Nanobody swaps against Down syndrome cell adhesion molecule

The starting design was a nanobody that sat with all three CDRs and part of its framework against strands and loops of Down syndrome cell adhesion molecule from Nephilidae. All structures were predicted, and all effects on binding were computed from them rather than measured. Numbering is sequential along each chain and follows no antibody scheme.

Target: MYIFTDQSVGGPLTVPGDETTIIIRGLKPKTRYFFRVKCENALGDSQYGAEVAVTTLEEPPREAPSSVKAVPLSSRSVNVTWQRPLRNDASSSVDGFYVGIKSKGSLEPYTFKSVVLMEGLVQHFEIRNLNRFTEYTIVVQPFNSRGAGPPSEEIEVRTLEFGTYQNIR

Starting design: QVKLQESGGGLVQPGGSLRLSCASSVPISRLFWMGWYRQAPGKQRELVAGIDLFGKTSYADSVKGRFTISRDDAKNTVFLQMNSLTTEDTAVYYCNAQDPYRFPNARYWGQGTQVTVSS

The predicted pose of the binder on its target:
Amino acid sequence: MYIFTDQSVGGPLTVPGDETTIIIRGLKPKTRYFFRVKCENALGDSQYGAEVAVTTLEEPPREAPSSVKAVPLSSRSVNVTWQRPLRNDASSSVDGFYVGIKSKGSLEPYTFKSVVLMEGLVQHFEIRNLNRFTEYTIVVQPFNSRGAGPPSEEIEVRTLEFGTYQNIR
Amino acid sequence: QVKLQESGGGLVQPGGSLRLSCASSVPISRLFWMGWYRQAPGKQRELVAGIDLFGKTSYADSVKGRFTISRDDAKNTVFLQMNSLTTEDTAVYYCNAQDPYRFPNARYWGQGTQVTVSS
């Protein structure tokens, strides 16, 4: 069996003649591979059969968002900013982010909002309808069609007692 | 779809121990949070213990020091070790998971396992 993509990536793999299946490991995700099979025995080789193309599946994002920061905008809202993962190659892409928030010390799990990936490195999202003068923890994780990637570190932010800040940038 | 299956319930004498297991149909490393709830007859379901992806655990006051939640990613299983059981711990115990993959706030429940503490 011979495996190749846009470039040849390996030599033939050999299995015993009574085997009808093989598991090929170490392939890149979301990558097209081409396969051909021939038989070998003491008398010689057959011709290669028809070429078969298979595309491997995408993997969830492998890298967490970085530089996660949050600032209070009002007594009931915060603005969260972060940087998208830098590794957005063919093996692992990012479609968006889950922004999670919960009250500090809560037993319950995070509540998440989905944010579509924006152009540029820096991403942002405003979380509304929070309690006044309340400390929250925030986490951000990337996602794609295969699932969510690693979360960021948790960060803390407290909403204002009252009013709004106009110059938070 | 996340499917959860509890096991390990049963009848135990006061002061005894049980270990509950919750097996997941998906890798538990994908699940942001897992936890145990319980519901006694005539009472509301209550959170007993939880564990998140960061390994942080949380416990209801009524079980602190007696119960321990843990996870085993290789077995796709979350455990609840219950020690020093009393009749007040008699309930159906439910496993719950949060999977942010497709519906980030969706909660998935097992069918429950009965724990009965009596002499």

Binder Phe32 lay against target Tyr110, Phe112, Val139 and Pro151, a largely hydrophobic patch that binder Leu53 and Phe54 also reached. Binder Lys56 formed a salt bridge with target Glu154. The target loop from Leu107 to Tyr110 met binder Trp33, Tyr37, Leu47, Ser58, Gln98 and Arg107. In CDR3, Tyr101 rested on target Arg146, and Pro104 and Asn105 on target Phe112.

Round 1 put isoleucine in place of Phe32 in CDR1 and asparagine in place of Pro100 in CDR3. The pair ranked better and became the working design. Ile32 kept only target Phe112 from the old ring's contacts. Proline had merely grazed target Tyr98 and Gln141, whereas Asn100 lay against Tyr98 and Phe112 and hydrogen-bonded to Gln141. An amide plausibly suited this polar spot among aromatic rings, though neither swap was tested alone.

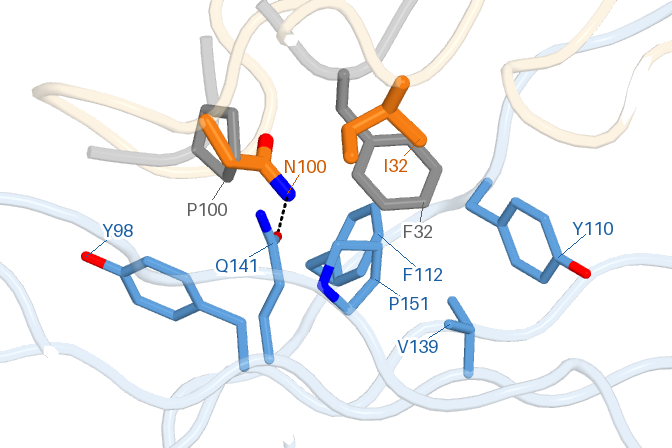
Isoleucine for Phe32 and asparagine for Pro100, old side chains gray and new orange, with target Tyr98, Phe112 and Gln141 among the blue residues. Each close-up shows one of several predicted models, with close polar atoms joined by dashes; a bond that most other predictions lack is treated as absent in the text.

Round 2 tried glycine in place of Ser58 in CDR2. The predicted effect was positive, and the swap was kept. Serine's hydrogen bond to the target Ser106 backbone went, along with most of its contact with Leu107. However, binder Ile32 gained target Tyr110 and Pro151, and binder Trp33 gained target Glu108. Removing the side chain may have let CDR1 settle closer.

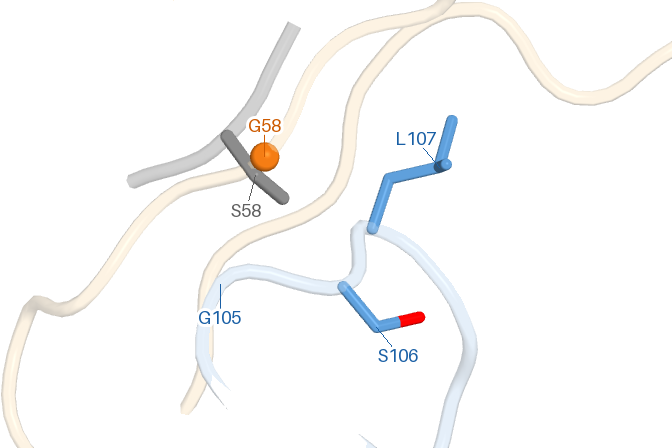
Glycine for Ser58, beside target Gly105, Ser106 and Leu107.

Round 3, with proline in place of Phe54 in CDR2 and glutamine in place of Asn100, ranked far worse than the working design. Phe54 had covered target Val139 and Glu154, while proline made no lasting contact. Gln100 kept the bond to target Gln141 but traded Tyr98 for Ala148. Either the lost ring or the longer amide could have been responsible.

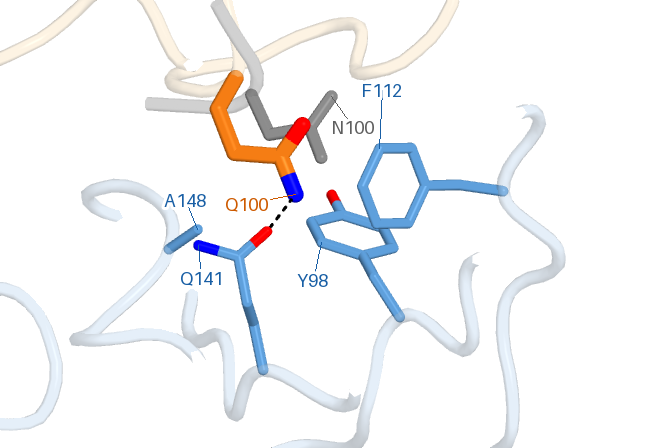
Glutamine for Asn100, with target Tyr98, Phe112, Gln141 and Ala148.

Round 4 combined lysine in place of Gly50, serine in place of Thr57 and isoleucine in place of Asn105, giving a far poorer predicted binder. In CDR2, Lys50 brought positive charge near target Lys102, whose salt bridge with binder Asp52 disappeared, suggesting repulsion. Position 57 had little contact to lose. Ile105 touched target Tyr98 and Phe112 but lacked asparagine's hydrogen bond to the Phe112 backbone.

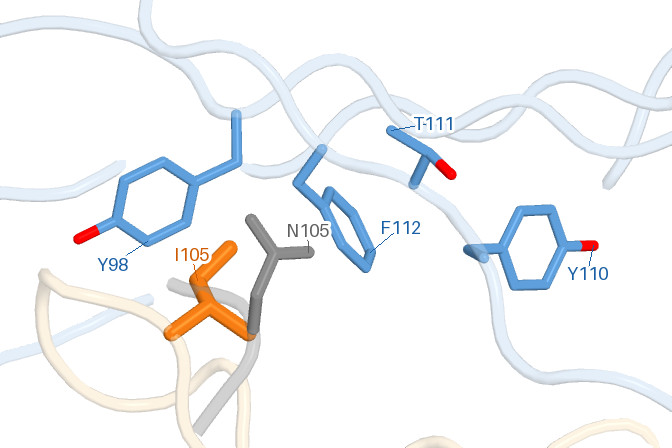
Isoleucine for Asn105, near target Tyr98 and Phe112.

Round 5 put serine in place of Gly58, aspartate in place of Asn100 and phenylalanine in place of Tyr101. It ranked worse. Ser58 only brushed target Leu107. Asp100 left target Tyr98, Phe112 and Gln141 for Ala148. Tyr101 had by now been touching target Pro60 and bonding backbone to backbone with Ala148, but Phe101 lay on Arg146 instead, so CDR3 seemed to have shifted.

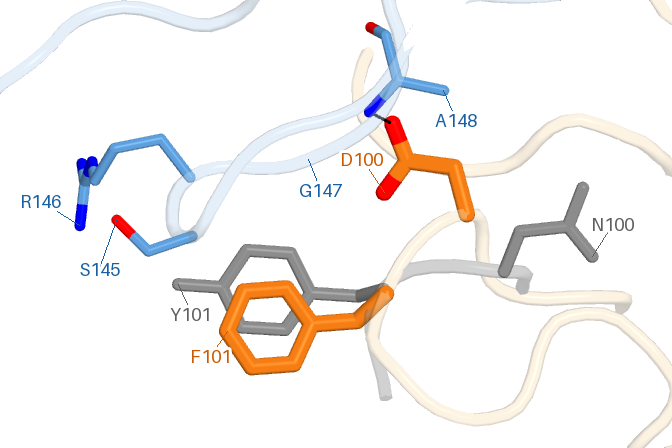
Phenylalanine for Tyr101 and aspartate for Asn100, near target Arg146 and Ala148, with the old binder laid onto the new pose.

In round 6, arginine in place of Asn105 had a strongly negative predicted effect. Arginine gave up the bond to the target Phe112 backbone and reached Tyr98 and Gln141, while binder Asn100 lost its contact with target Tyr98 and Phe112. The long side chain apparently competed for a site that its neighbour already filled.

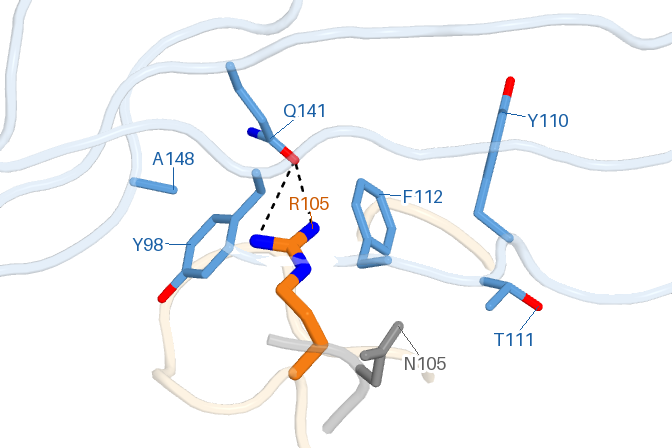
Arginine for Asn105, with target Tyr98, Phe112 and Gln141.

Round 7 brought isoleucine in place of Tyr59, tyrosine in place of Arg102 and isoleucine in place of Pro104. This was a better predicted binder, and all three swaps joined the working design. Position 59 in CDR2 still only skimmed target Leu107, and 102 in CDR3 had no stable contact before or after. Pro104 had met just target Tyr98, whereas Ile104 also extended along the strand over Phe112, Lys113 and Ser114. That wider coverage was the likeliest explanation, although it was not isolated.

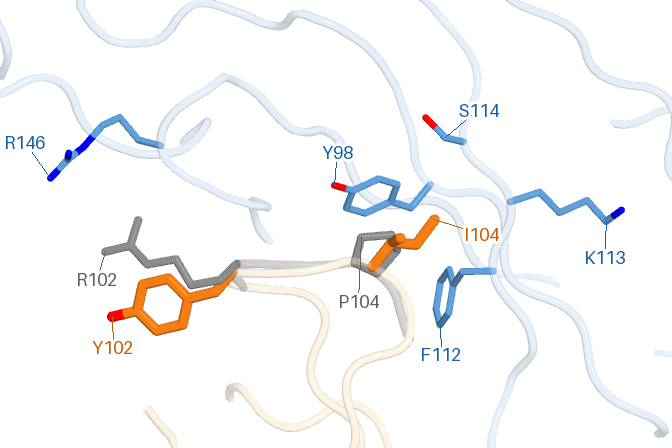
Isoleucine for Pro104 and tyrosine for Arg102, with target Tyr98, Phe112, Lys113, Ser114 and Arg146.

Round 8 used aspartate in place of Tyr101 and leucine in place of Ile104, and ranked far worse than the new working design. Leucine touched the same target residues as isoleucine. Asp101 lost target Pro60 and the backbone bond with Ala148, scarcely reaching Gly147, so suspicion fell mainly on the missing ring.

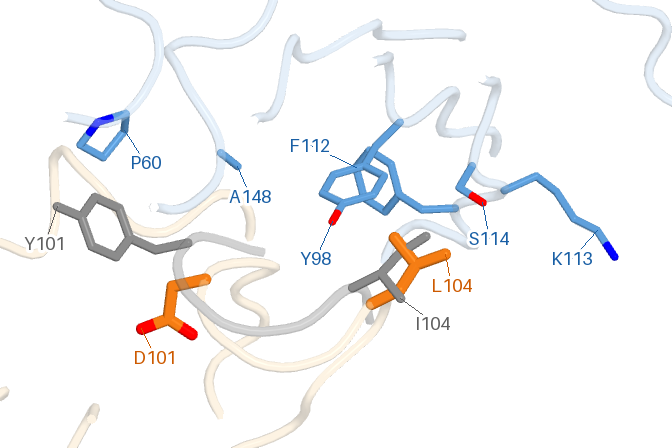
Leucine for Ile104 and aspartate for Tyr101, with target Pro60, Tyr98, Phe112 and Ala148.

Round 9 tested leucine in place of Ile32, arginine in place of Lys56 and valine in place of Ile104. The predicted effect was negative. Leu32 kept target Phe112 but exchanged Tyr110 for Gln141 and Pro151. Arg56 in CDR2 preserved lysine's salt bridges with target Glu154 and Glu156. Val104, a carbon shorter than isoleucine, no longer reached target Lys113 or Ser114, which may have contributed.

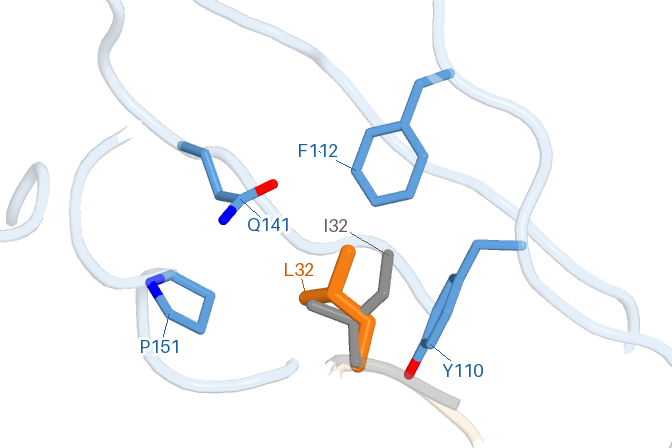
Leucine for Ile32, among target Tyr110, Phe112, Gln141 and Pro151.

With phenylalanine in place of Leu53 and leucine in place of Asn100, round 10 produced a much poorer predicted binder. Position 53 in CDR2 stayed on target Pro151. Leu100 bonded to target Gln141 through its own backbone, but left Tyr98 and Phe112 for Pro151, and binder Tyr101 lost target Pro60. Leucine is close to asparagine in size, so the amide may have been what positioned the loop.

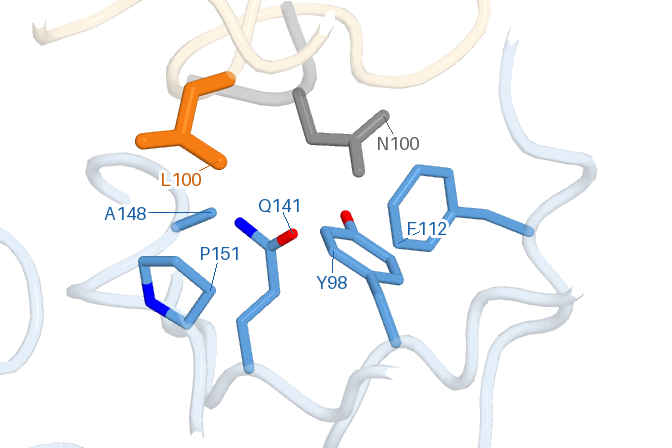
Leucine for Asn100, near target Tyr98, Phe112, Gln141 and Pro151.

Round 11 put arginine in place of Asp52, proline in place of Tyr101 and lysine in place of Arg107. It ranked far worse. The complex could not be modelled reliably, so no new contacts explained the result. In the working design, these binder residues had met target Lys102, Pro60 and Pro109, respectively. Reversing the charge beside that lysine and constraining the CDR3 backbone were both possible causes.

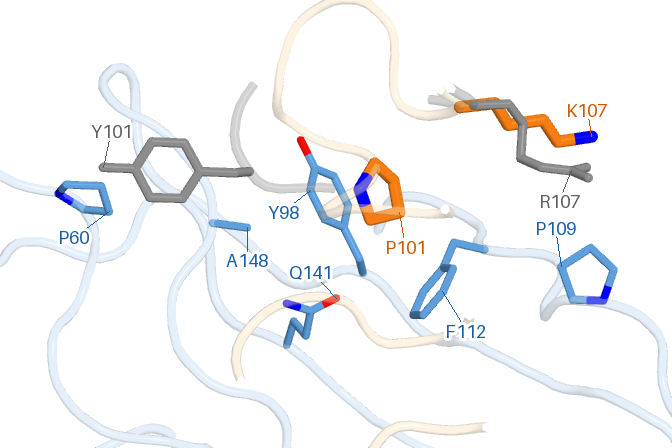
Proline for Tyr101 and lysine for Arg107, laid onto the earlier design's pose, with target Pro60, Pro109 and Ala148.

Round 12 paired serine in place of Leu53 with glutamate in place of Ile104, for a large negative predicted effect. Ser53 hardly reached target Pro151, and Glu104 kept target Tyr98 but lost Phe112, Lys113 and Ser114. Both swaps put polar groups where hydrocarbon had covered the target, and both may have been costly.

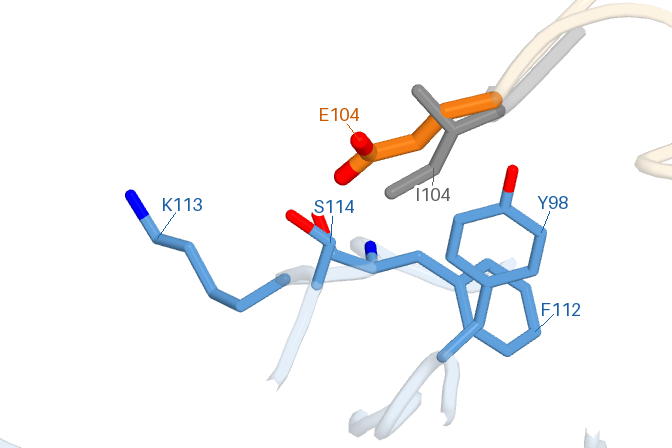
Glutamate for Ile104, beside target Tyr98, Phe112, Lys113 and Ser114.

In round 13, aspartate in place of Asn105 ranked about the same and was not adopted. Asp105 lost both the contact with target Phe112 and the bond to its backbone. Meanwhile binder Gln98 gained target Phe112, and binder Asp52 settled against target Lys102 and Tyr110, perhaps compensating. That hydrogen bond thus looked dispensable, which supported crowding as the trouble with arginine in round 6.

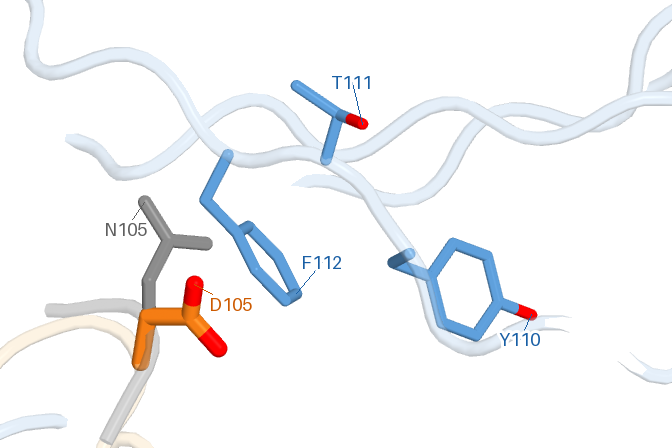
Aspartate for Asn105, with target Tyr110, Thr111 and Phe112.

Round 14 tried valine in place of Asn100, and the variant was a far poorer predicted binder. Valine retained target Phe112 but lost Tyr98 and the hydrogen bond to Gln141. Binder Gln98 also lost its packing against target Tyr110, and binder Asn105 its bond to target Phe112. This lone swap gave the clearest evidence for asparagine at 100, which probably helped to seat its CDR3 neighbours.

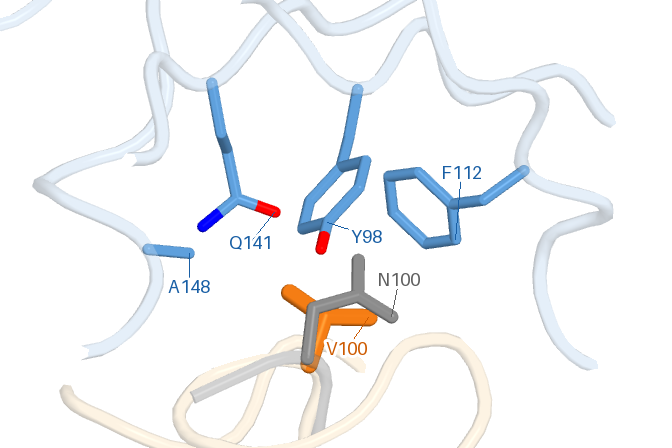
Valine for Asn100, among target Tyr98, Phe112, Gln141 and Ala148.

Round 15 introduced glycine in place of Asp52, isoleucine in place of Leu53 and histidine in place of Tyr101. The predicted effect was roughly neutral, and the working design stood. Gly52 gave up a salt bridge with target Lys102 but also removed a like charge near Glu154, changes that may have cancelled. Ile53 still met target Pro151. The His101 ring stayed on target Pro60, although the backbone bond with Ala148 went.

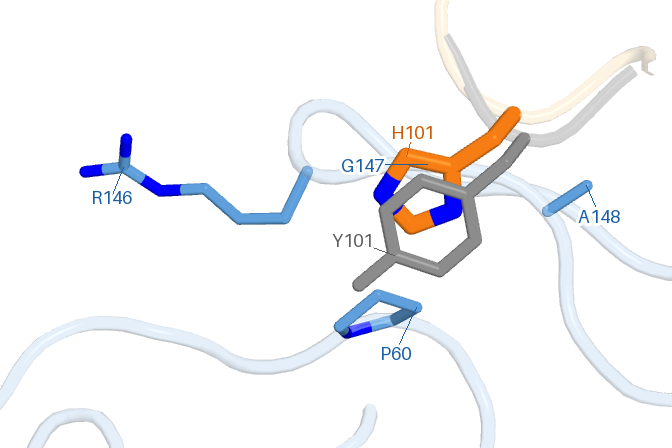
Histidine for Tyr101, near target Pro60, Arg146, Gly147 and Ala148.

Round 16, with phenylalanine in place of Tyr101 and aspartate in place of Ile104, ranked far worse. Phe101 reproduced tyrosine's contacts with target Pro60 and Ala148. Asp104 kept target Tyr98 and hydrogen-bonded to Ser114, but lost Phe112 and Lys113. As with glutamate, an acid at 104 seemed a poor substitute for hydrophobic coverage.

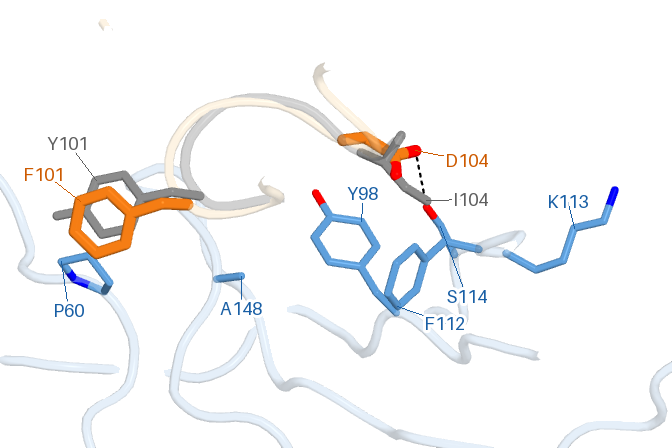
Phenylalanine for Tyr101 and aspartate for Ile104, with target Pro60, Tyr98, Phe112, Ser114 and Ala148.

Round 17 put arginine in place of Gly58 and serine in place of Tyr101. The predicted effect was strongly negative. Arg58 made fuller contact with target Leu107 but carried its charge close to Lys102, and binder Trp33 lost its bonds to the backbone of target Leu107 and Glu108. Ser101 lost target Pro60 and Ala148, much as aspartate had. Either swap could have done the damage.

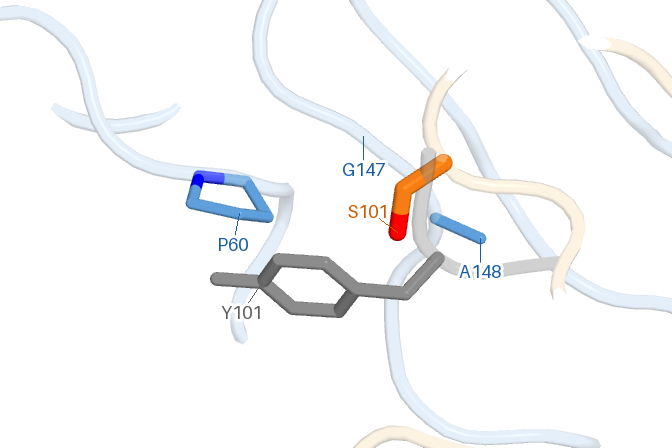
Serine for Tyr101, beside target Pro60, Gly147 and Ala148.

Round 18 combined tyrosine in place of Trp33, valine in place of Gln98 and leucine in place of Asn100. The result was a much poorer predicted binder. No dependable placement on the target emerged, leaving the new contacts unknown. The old residues had all made hydrogen bonds: Trp33 to the backbone of target Leu107 and Glu108, Gln98 to that of Tyr110, and Asn100 to Gln141. Valine and leucine side chains cannot form such bonds, which may have been part of the cause.

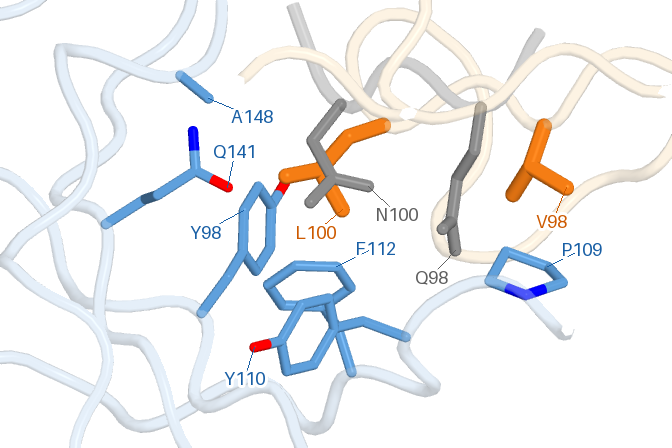
Leucine for Asn100 and valine for Gln98, with target Tyr98, Pro109, Tyr110 and Gln141.

The best design overall was the one from round 7, carrying Ile32, Gly58, Ile59, Asn100, Tyr102 and Ile104. It ranked far better than the start, and its interface was predicted with confidence.

Final design: QVKLQESGGGLVQPGGSLRLSCASSVPISRLIWMGWYRQAPGKQRELVAGIDLFGKTGIADSVKGRFTISRDDAKNTVFLQMNSLTTEDTAVYYCNAQDNYYFINARYWGQGTQVTVSS

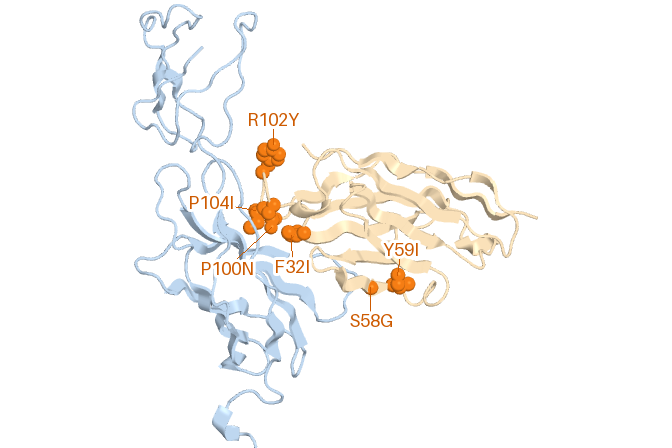
The whole final complex, target pale blue and binder pale orange, with side chains that differ from the start as orange spheres.

Taken together, the predictions favored a CDR3 fitted closely around target Tyr98, Phe112 and Gln141. That meant asparagine at binder position 100, a hydrophobic side chain with isoleucine's reach at 104, a ring at 101 that could meet target Pro60, and a small polar residue at 105. The preferences at 101 and 104 were inferred from combined swaps and were less certain. In CDR2, glycine was favored over serine at 58.

Around that core, the favored design held the target's Leu107 to Tyr110 loop with binder Trp33 and Gln98, which bonded to its backbone, supported by binder Leu47 and Arg107. Hydrophobic residues at binder positions 32, 53 and 54 covered target Tyr110, Phe112, Pro151 and Val139, and a positive charge at 56 paired with target Glu154 and Glu156. Designs ranked worse when they replaced Asn100, put an acid at 104, placed a small residue at 101 or a bulky one at 105, or brought positive charge near target Lys102.